Biochemist: The target is a polyketide cyclase / dehydrase and lipid transport family protein from Neoehrlichia, or possibly one domain of it: MPNEYKFWSEDIVDFCATDLFSIVLDVEKYPDFLPWCTAVYIKNRGDKFIVADLIASFKGIRGSYSSYIRFCAPTSTDDGWIKIESIEGIFDFLYSNWVFIPCNSKKSLVRFCINCSFKYKALHSMFNFTSPIIQKNLILAFKNRASYLFNRDLNA

The starting design is a 65-residue minibinder: EKKEALLEILKEVFKEAFENFKKEFEKFKKKNGDDDDDKDPKLMLYLVLFMLDGVMYFFFRLLRK

Folding the sequences together gives this model.
Amino acid sequence: MPNEYKFWSEDIVDFCATDLFSIVLDVEKYPDFLPWCTAVYIKNRGDKFIVADLIASFKGIRGSYSSYIRFCAPTSTDDGWIKIESIEGIFDFLYSNWVFIPCNSKKSLVRFCINCSFKYKALHSMFNFTSPIIQKNLILAFKNRASYLFNRDLNA
Amino acid sequence: EKKEALLEILKEVFKEAFENFKKEFEKFKKKNGDDDDDKDPKLMLYLVLFMLDGVMYFFFRLLRK
Repeated sequence: MPNEYKFWSEDIVDFCATDLFSIVLDVEKYPDFLPWCTAVYIKNRGDKFIVADLIASFKGIRGSYSSYIRFCAPTSTDDGWIKIESIEGIFDFLYSNWVFIPCNSKKSLVRFCINCSFKYKALHSMFNFTSPIIQKNLILAFKNRASYLFNRDLNA
Repeated sequence: EKKEALLEILKEVFKEAFENFKKEFEKFKKKNGDDDDDKDPKLMLYLVLFMLDGVMYFFFRLLRK
């Protein structure tokens, strides 16, 4: 498909699978730490799924999309996963998938996959341009705080 | 707990990164002209919404020593 975007990656992360899983799944907390996310509304919730509307704002313009989230929590030995299907008018489809594989009580292997189809060619080009910019800015912002996070024995 | 400290760092990192992203995006618009697709804040908003999962994953990749 010429307008499809696929990305997948995995890395070992110095946090346990349960913590990372809970951060990704707890969408109600996203407005607390994602500056573009202004609200999240839970439309329905069950033992194995969440349906949520996520509301974002940029330059005074608001938008939203609905996510259907299916999940299975990790245990000390079993992998956890989160599968997200998001419906939004600028994509034909948008899927993301997380796997959290326990390595030990302090580390996990995180697999991430995103697959989408852009309705408009300009959106695909804009995404390809903006993605490395946001990645660079995450790295820069993190550098000032890295020694605090990894060089201190945090009392948790 | 270690998770709570992570959430505090995540909040500060995303706040700073998003402010810097906005500045760099405005430079991009100016340098490449102010085309019709760059004038639609709805398109930018949808890109920000789409990048939510990817941005979270890229942040997690920074959590290794």

Where does it sit?

Structural biologist: Its first helix runs along the target's helices, while its second, largely hydrophobic, lies between those helices and the target's strands. Every structure and outcome here comes from computational prediction, not from experiment. Each step is compared with the reference, the best design so far.

Biochemist: What do L49M, F50P and Y57F do together?

Structural biologist: The variant is predicted to bind much more weakly, with no reliable placement. In the reference, L49 touches target A56 and Y65, F50 sits among target Y5, F91 and F127, and Y57 hydrogen-bonds to target S9 and the E10 backbone. Proline probably disrupts the second helix, though its effect is not isolated.

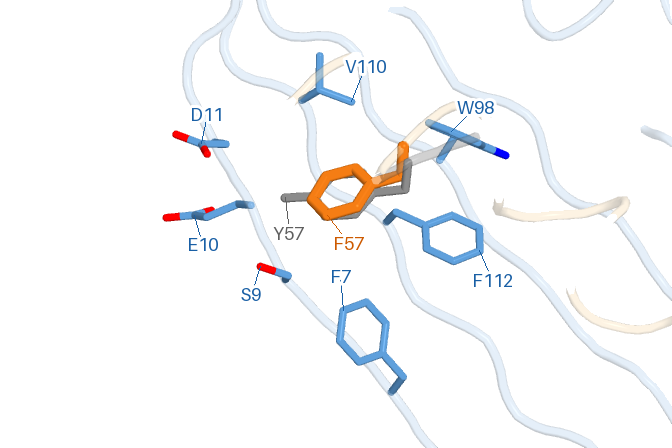
Y57F near target S9, E10 and W98, with the old side chain gray, the new one orange and target residues blue. Throughout, dashed lines are the polar contacts of just the one model drawn; only those that persist from model to model count as bonds in the text.

Biochemist: And L43F with L47F?

Structural biologist: Predicted binding is far weaker, and the pose is uncertain. L43 rests on target L123, and L47 on target M126 and F127. Two rigid rings a turn apart may crowd that helix.

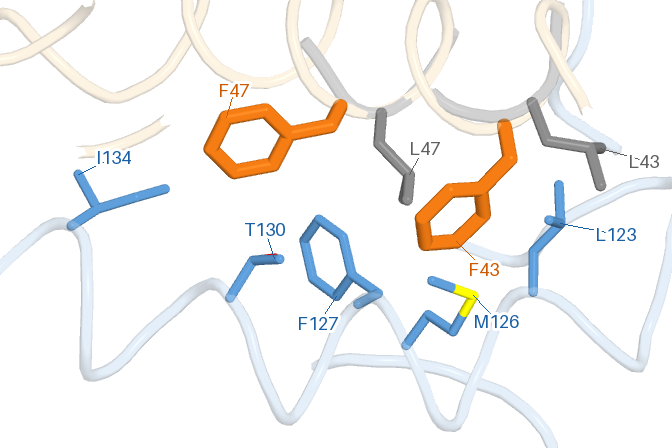
L43F and L47F beside target L123, M126 and F127.

Biochemist: What about V48F with F50L?

Structural biologist: Predicted binding is about unchanged, so the reference stays. F48 keeps valine's contact with target W36 and adds target F58. L50 retains target F91, L94 and F127, trading Y5 and I114 for F118. Both sites seem to tolerate other hydrophobic shapes, unless a gain masks a loss.

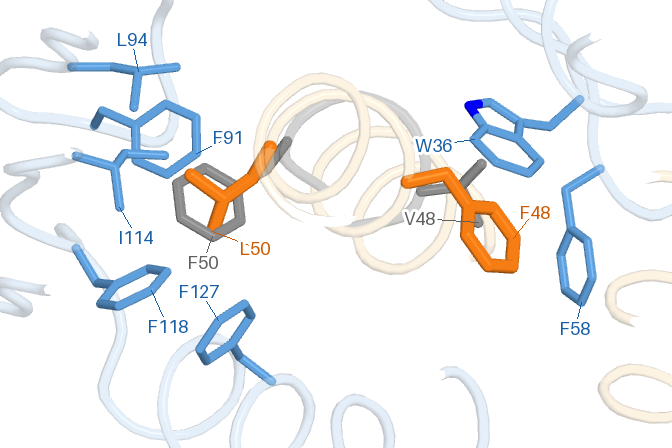
V48F and F50L among target W36, F58, F91 and F127.

Biochemist: How does N20E fare?

Structural biologist: It is predicted to bind far more weakly. N20 lies against target N137, and the variant has no dependable pose. A longer, charged side chain may suit that neutral neighbor poorly, but this contact hardly explains so large an effect.

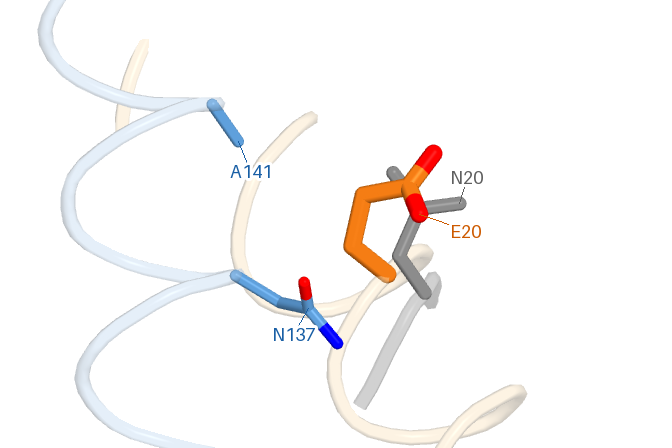
N20E near target N137 and A141.

Biochemist: And L47Y?

Structural biologist: The prediction is weaker binding, without a trustworthy pose. Both aromatic replacements for L47 have now appeared in losing variants, suggesting that the space beside target M126 and F127 suits leucine better.

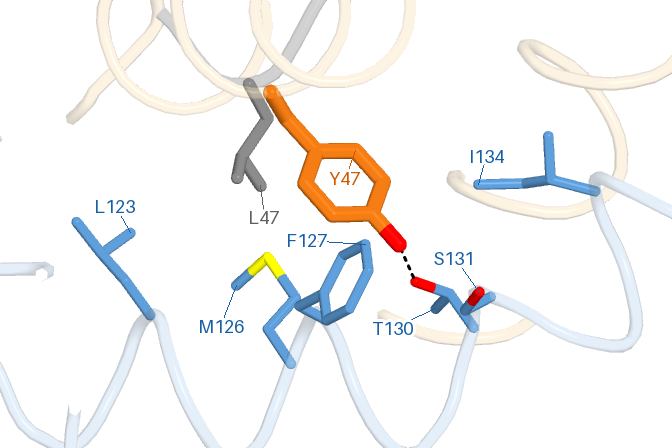
L47Y beside target M126, F127 and T130.

Biochemist: What happens with G54F?

Structural biologist: This too is predicted to bind more weakly. G54, in the second helix, only grazes target F112. The variant cannot be placed with confidence; perhaps the gap cannot take a phenyl ring.

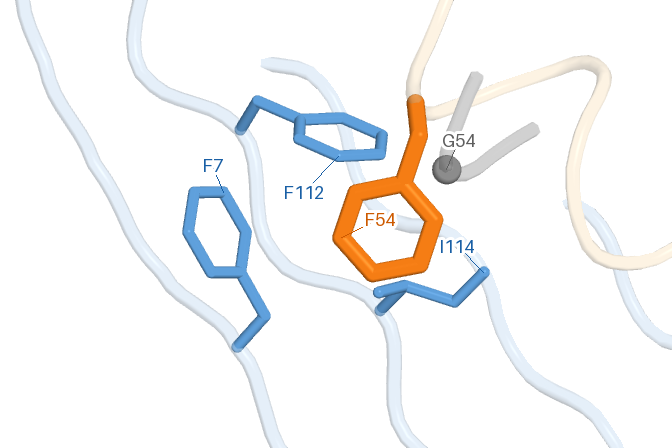
G54F near target F7, F112 and I114.

Biochemist: And M44F?

Structural biologist: It is predicted to bind more tightly and becomes the reference. Methionine touches target F58, whereas phenylalanine reaches target W36 as well. A broad ring plausibly fits this aromatic patch better than a flexible chain.

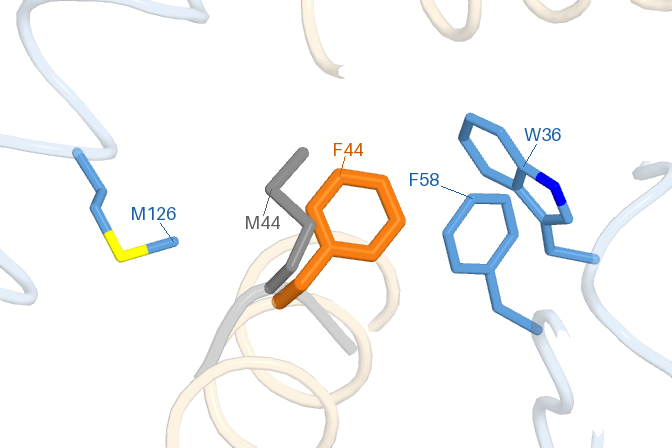
M44F with target W36, F58 and M126.

Biochemist: What about F14Q with Y57F?

Structural biologist: Predicted binding is much weaker, with no settled pose. F14 in the first helix covers target F33, L34 and L138, a greasy surface that polar glutamine probably serves badly. Y57F also removes a hydrogen-bonding hydroxyl, so the blame cannot be assigned.

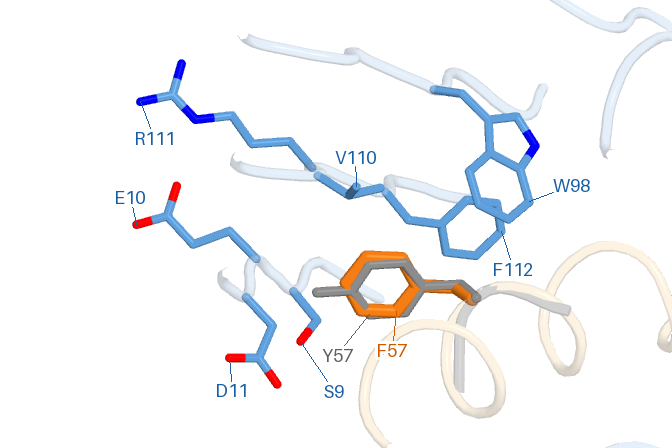
Y57F among target S9, E10, W98 and F112.

Biochemist: How do V13F, F28Y and G54I fare?

Structural biologist: Together they are predicted to bind more tightly, and all are carried forward. F13 keeps valine's contacts with target L138 and F142 but loses A141. Y28 extends from target F129 to S125 and M126. I54 meets target F112, I114 and F127, so isoleucine appears to fill a gap that phenylalanine does not suit. No single substitution can take the credit.

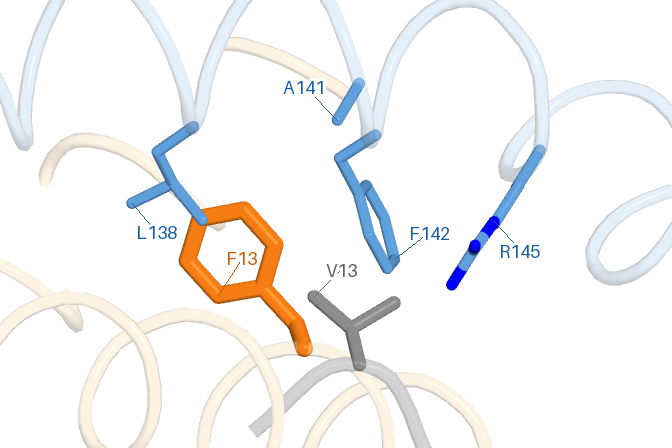
V13F near target L138, A141 and F142.

Biochemist: And Y57H with L63V?

Structural biologist: The pair is predicted to bind much more weakly, and no firm pose emerges. Histidine is smaller and more polar than Y57, which nestles against target F7, W98 and F112. Valine may fall short of target V13 and F15, which L63 touches. Either could matter.

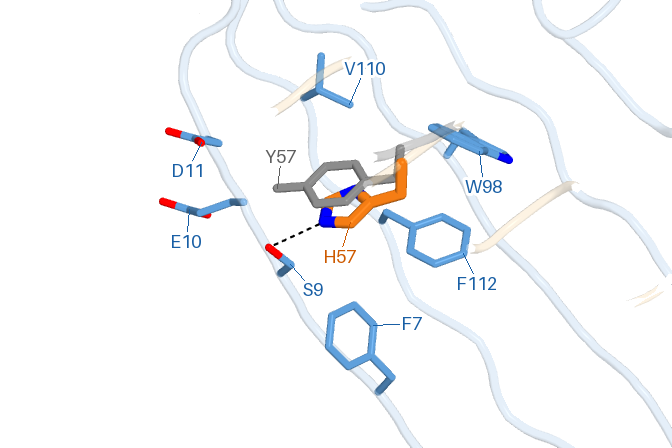
Y57H among target F7, S9, W98 and F112.

Biochemist: What do K15E, L45R and L52F do?

Structural biologist: Far weaker binding is predicted, again without a reliable pose. K15 only brushes target P35, but L45 lies along target A56, S57, F58 and R62, and L52 meets target Y30 and L34. Arginine near target R62 could be repelled, or phenylalanine could be cramped.

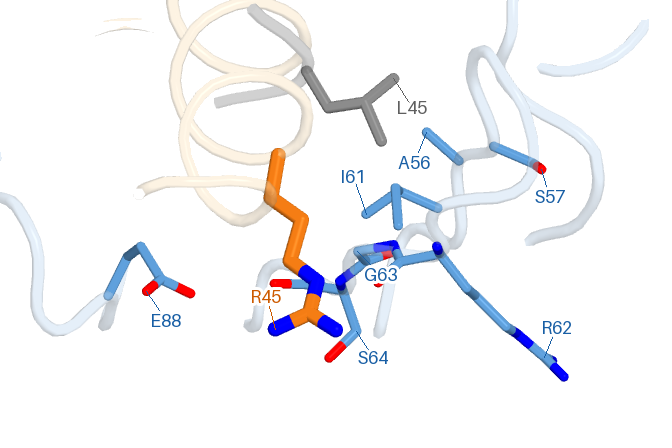
L45R, laid onto the earlier design's pose, near target A56, S57 and R62.

Biochemist: And E16N, A17L and L62F?

Structural biologist: These are predicted to bind much more weakly. N16 loses glutamate's salt bridge to target R145, and L17 loses alanine's contact with target L138; neither finds a steady partner. F62 touches target F142, as leucine does. The lost charge pair or extra bulk at 17 may be responsible.

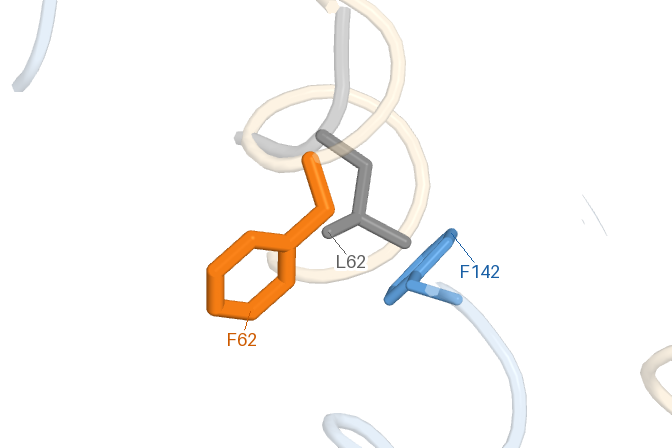
L62F beside target F142.

Biochemist: What about A17T with M51Y?

Structural biologist: Predicted binding is tighter, making this the new reference. Y51 keeps methionine's contacts with target F127 and I134 and adds a hydrogen bond to target T130, while T17 now only skims target L138. Elsewhere, Y28 gains a hydrogen bond to target S125. Tyrosine seems well matched to a hydrophobic patch with a polar edge, though the two substitutions are not separated.

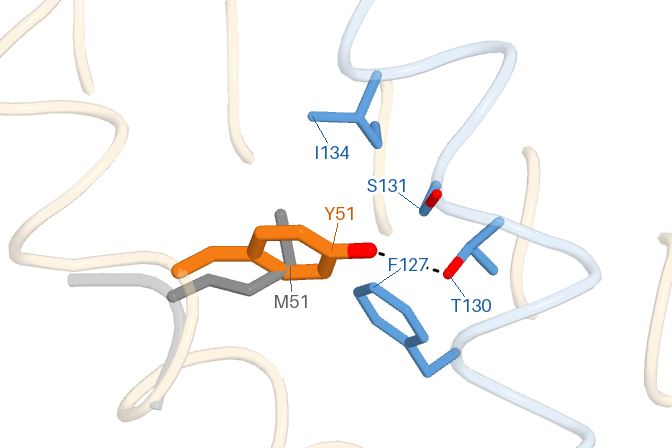
M51Y with target F127, T130 and I134.

Biochemist: And L6I with M56I?

Structural biologist: This variant is predicted to bind far more weakly. I6 keeps target F15 but loses I23, and I56 keeps target W98 but loses I23 and F33. Y51's hydrogen bond also disappears. Isoleucine branches close to the backbone and may lack the reach needed here, particularly methionine's.

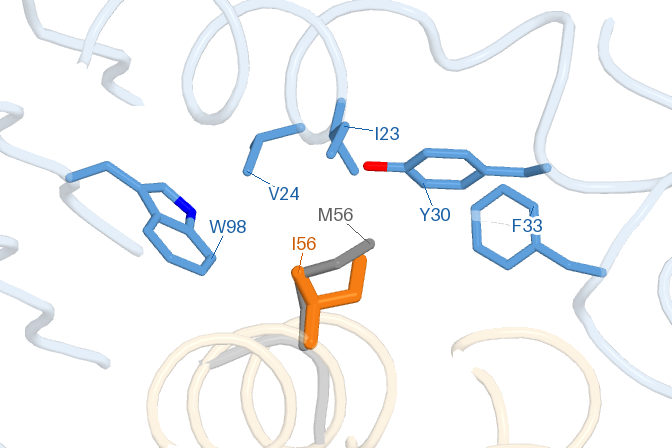
M56I near target I23, F33 and W98.

Biochemist: How about L52Q with Y57F?

Structural biologist: Predicted binding is essentially the same, and neither is kept. Q52 still touches target Y30 and L34. F57 loses both hydrogen bonds and the contact with target F7, but stays against target W98, V110 and F112. The hydroxyl thus looks dispensable here, which points toward the accompanying substitutions in the earlier Y57F steps.

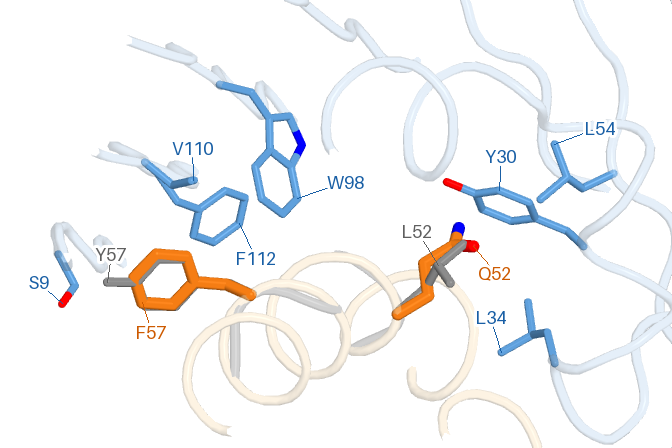
L52Q and Y57F among target Y30, L34, W98 and F112.

Biochemist: And L62E?

Structural biologist: It is predicted to bind more weakly. In this reference, L62 lies against target A141, R145 and Y148. Glutamate touches target F142 instead and forms no salt bridge with R145, while binder F13 loses target Y148. Nonpolar packing seems more useful here than charge.

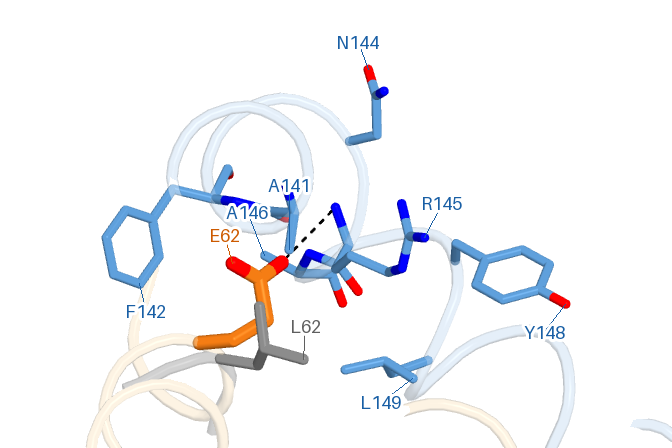
L62E near target F142, R145 and Y148.

Biochemist: What do L6I, D40L and P41K do?

Structural biologist: The prediction is weaker binding. I6 holds both target F15 and I23 this time, and L40, like aspartate, scarcely meets target M126. K41 adds target F58 and K59 to proline's contact with I61, bringing like charges close. Binder I9 and F13 also lose contacts around target R152 and Y148. The cause is unclear.

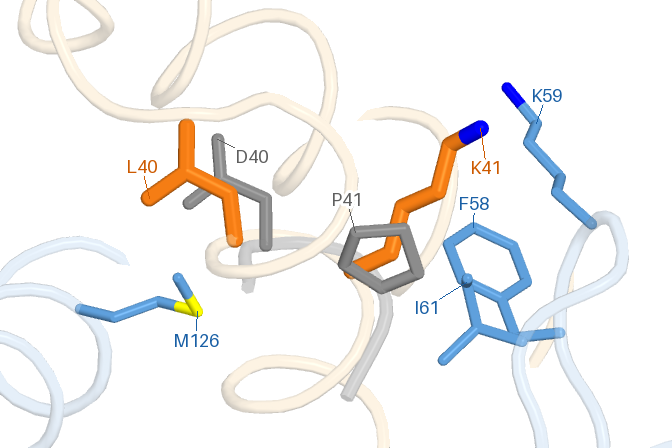
D40L and P41K near target F58, K59, I61 and M126.

Biochemist: Which design comes out best?

Structural biologist: The one carrying V13F, A17T, F28Y, M44F, M51Y and G54I. It is predicted to bind much more tightly than the start, with a confidently modelled interface: EKKEALLEILKEFFKETFENFKKEFEKYKKKNGDDDDDKDPKLFLYLVLFYLDIVMYFFFRLLRK

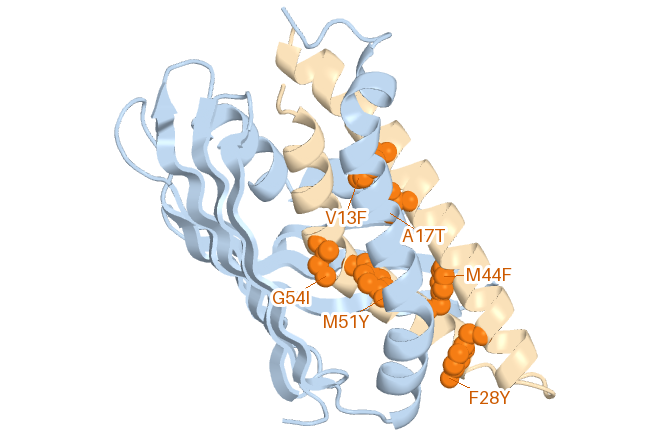
The final complex, with the target pale blue, the binder pale orange and side chains that differ from the start as orange spheres.

Biochemist: So what does this target want from a binder?

Structural biologist: The predictions favor a hydrophobic second helix with carefully sized side chains. The clearest gain is phenylalanine at binder 44, against target W36 and F58. Evidence from combined steps supports tyrosine at 51 near target T130, isoleucine at 54 near target F112, and methionine at 56 reaching target I23 and F33. Position 50 takes phenylalanine or leucine, 57 takes tyrosine or phenylalanine, and leucine suits 47 and 62. On the first helix, the best design has aromatic rings at 13, 14 and 28, and it retains salt bridges from E26 to target K59 and from R61 and R64 to target D11.

The predictions disfavor tyrosine at 47, phenylalanine at 54, and glutamate at 20 or 62. Proline at 50, glutamine at 14, arginine at 45, isoleucine at 56 and histidine at 57 are also suspect, though each appears only alongside other substitutions.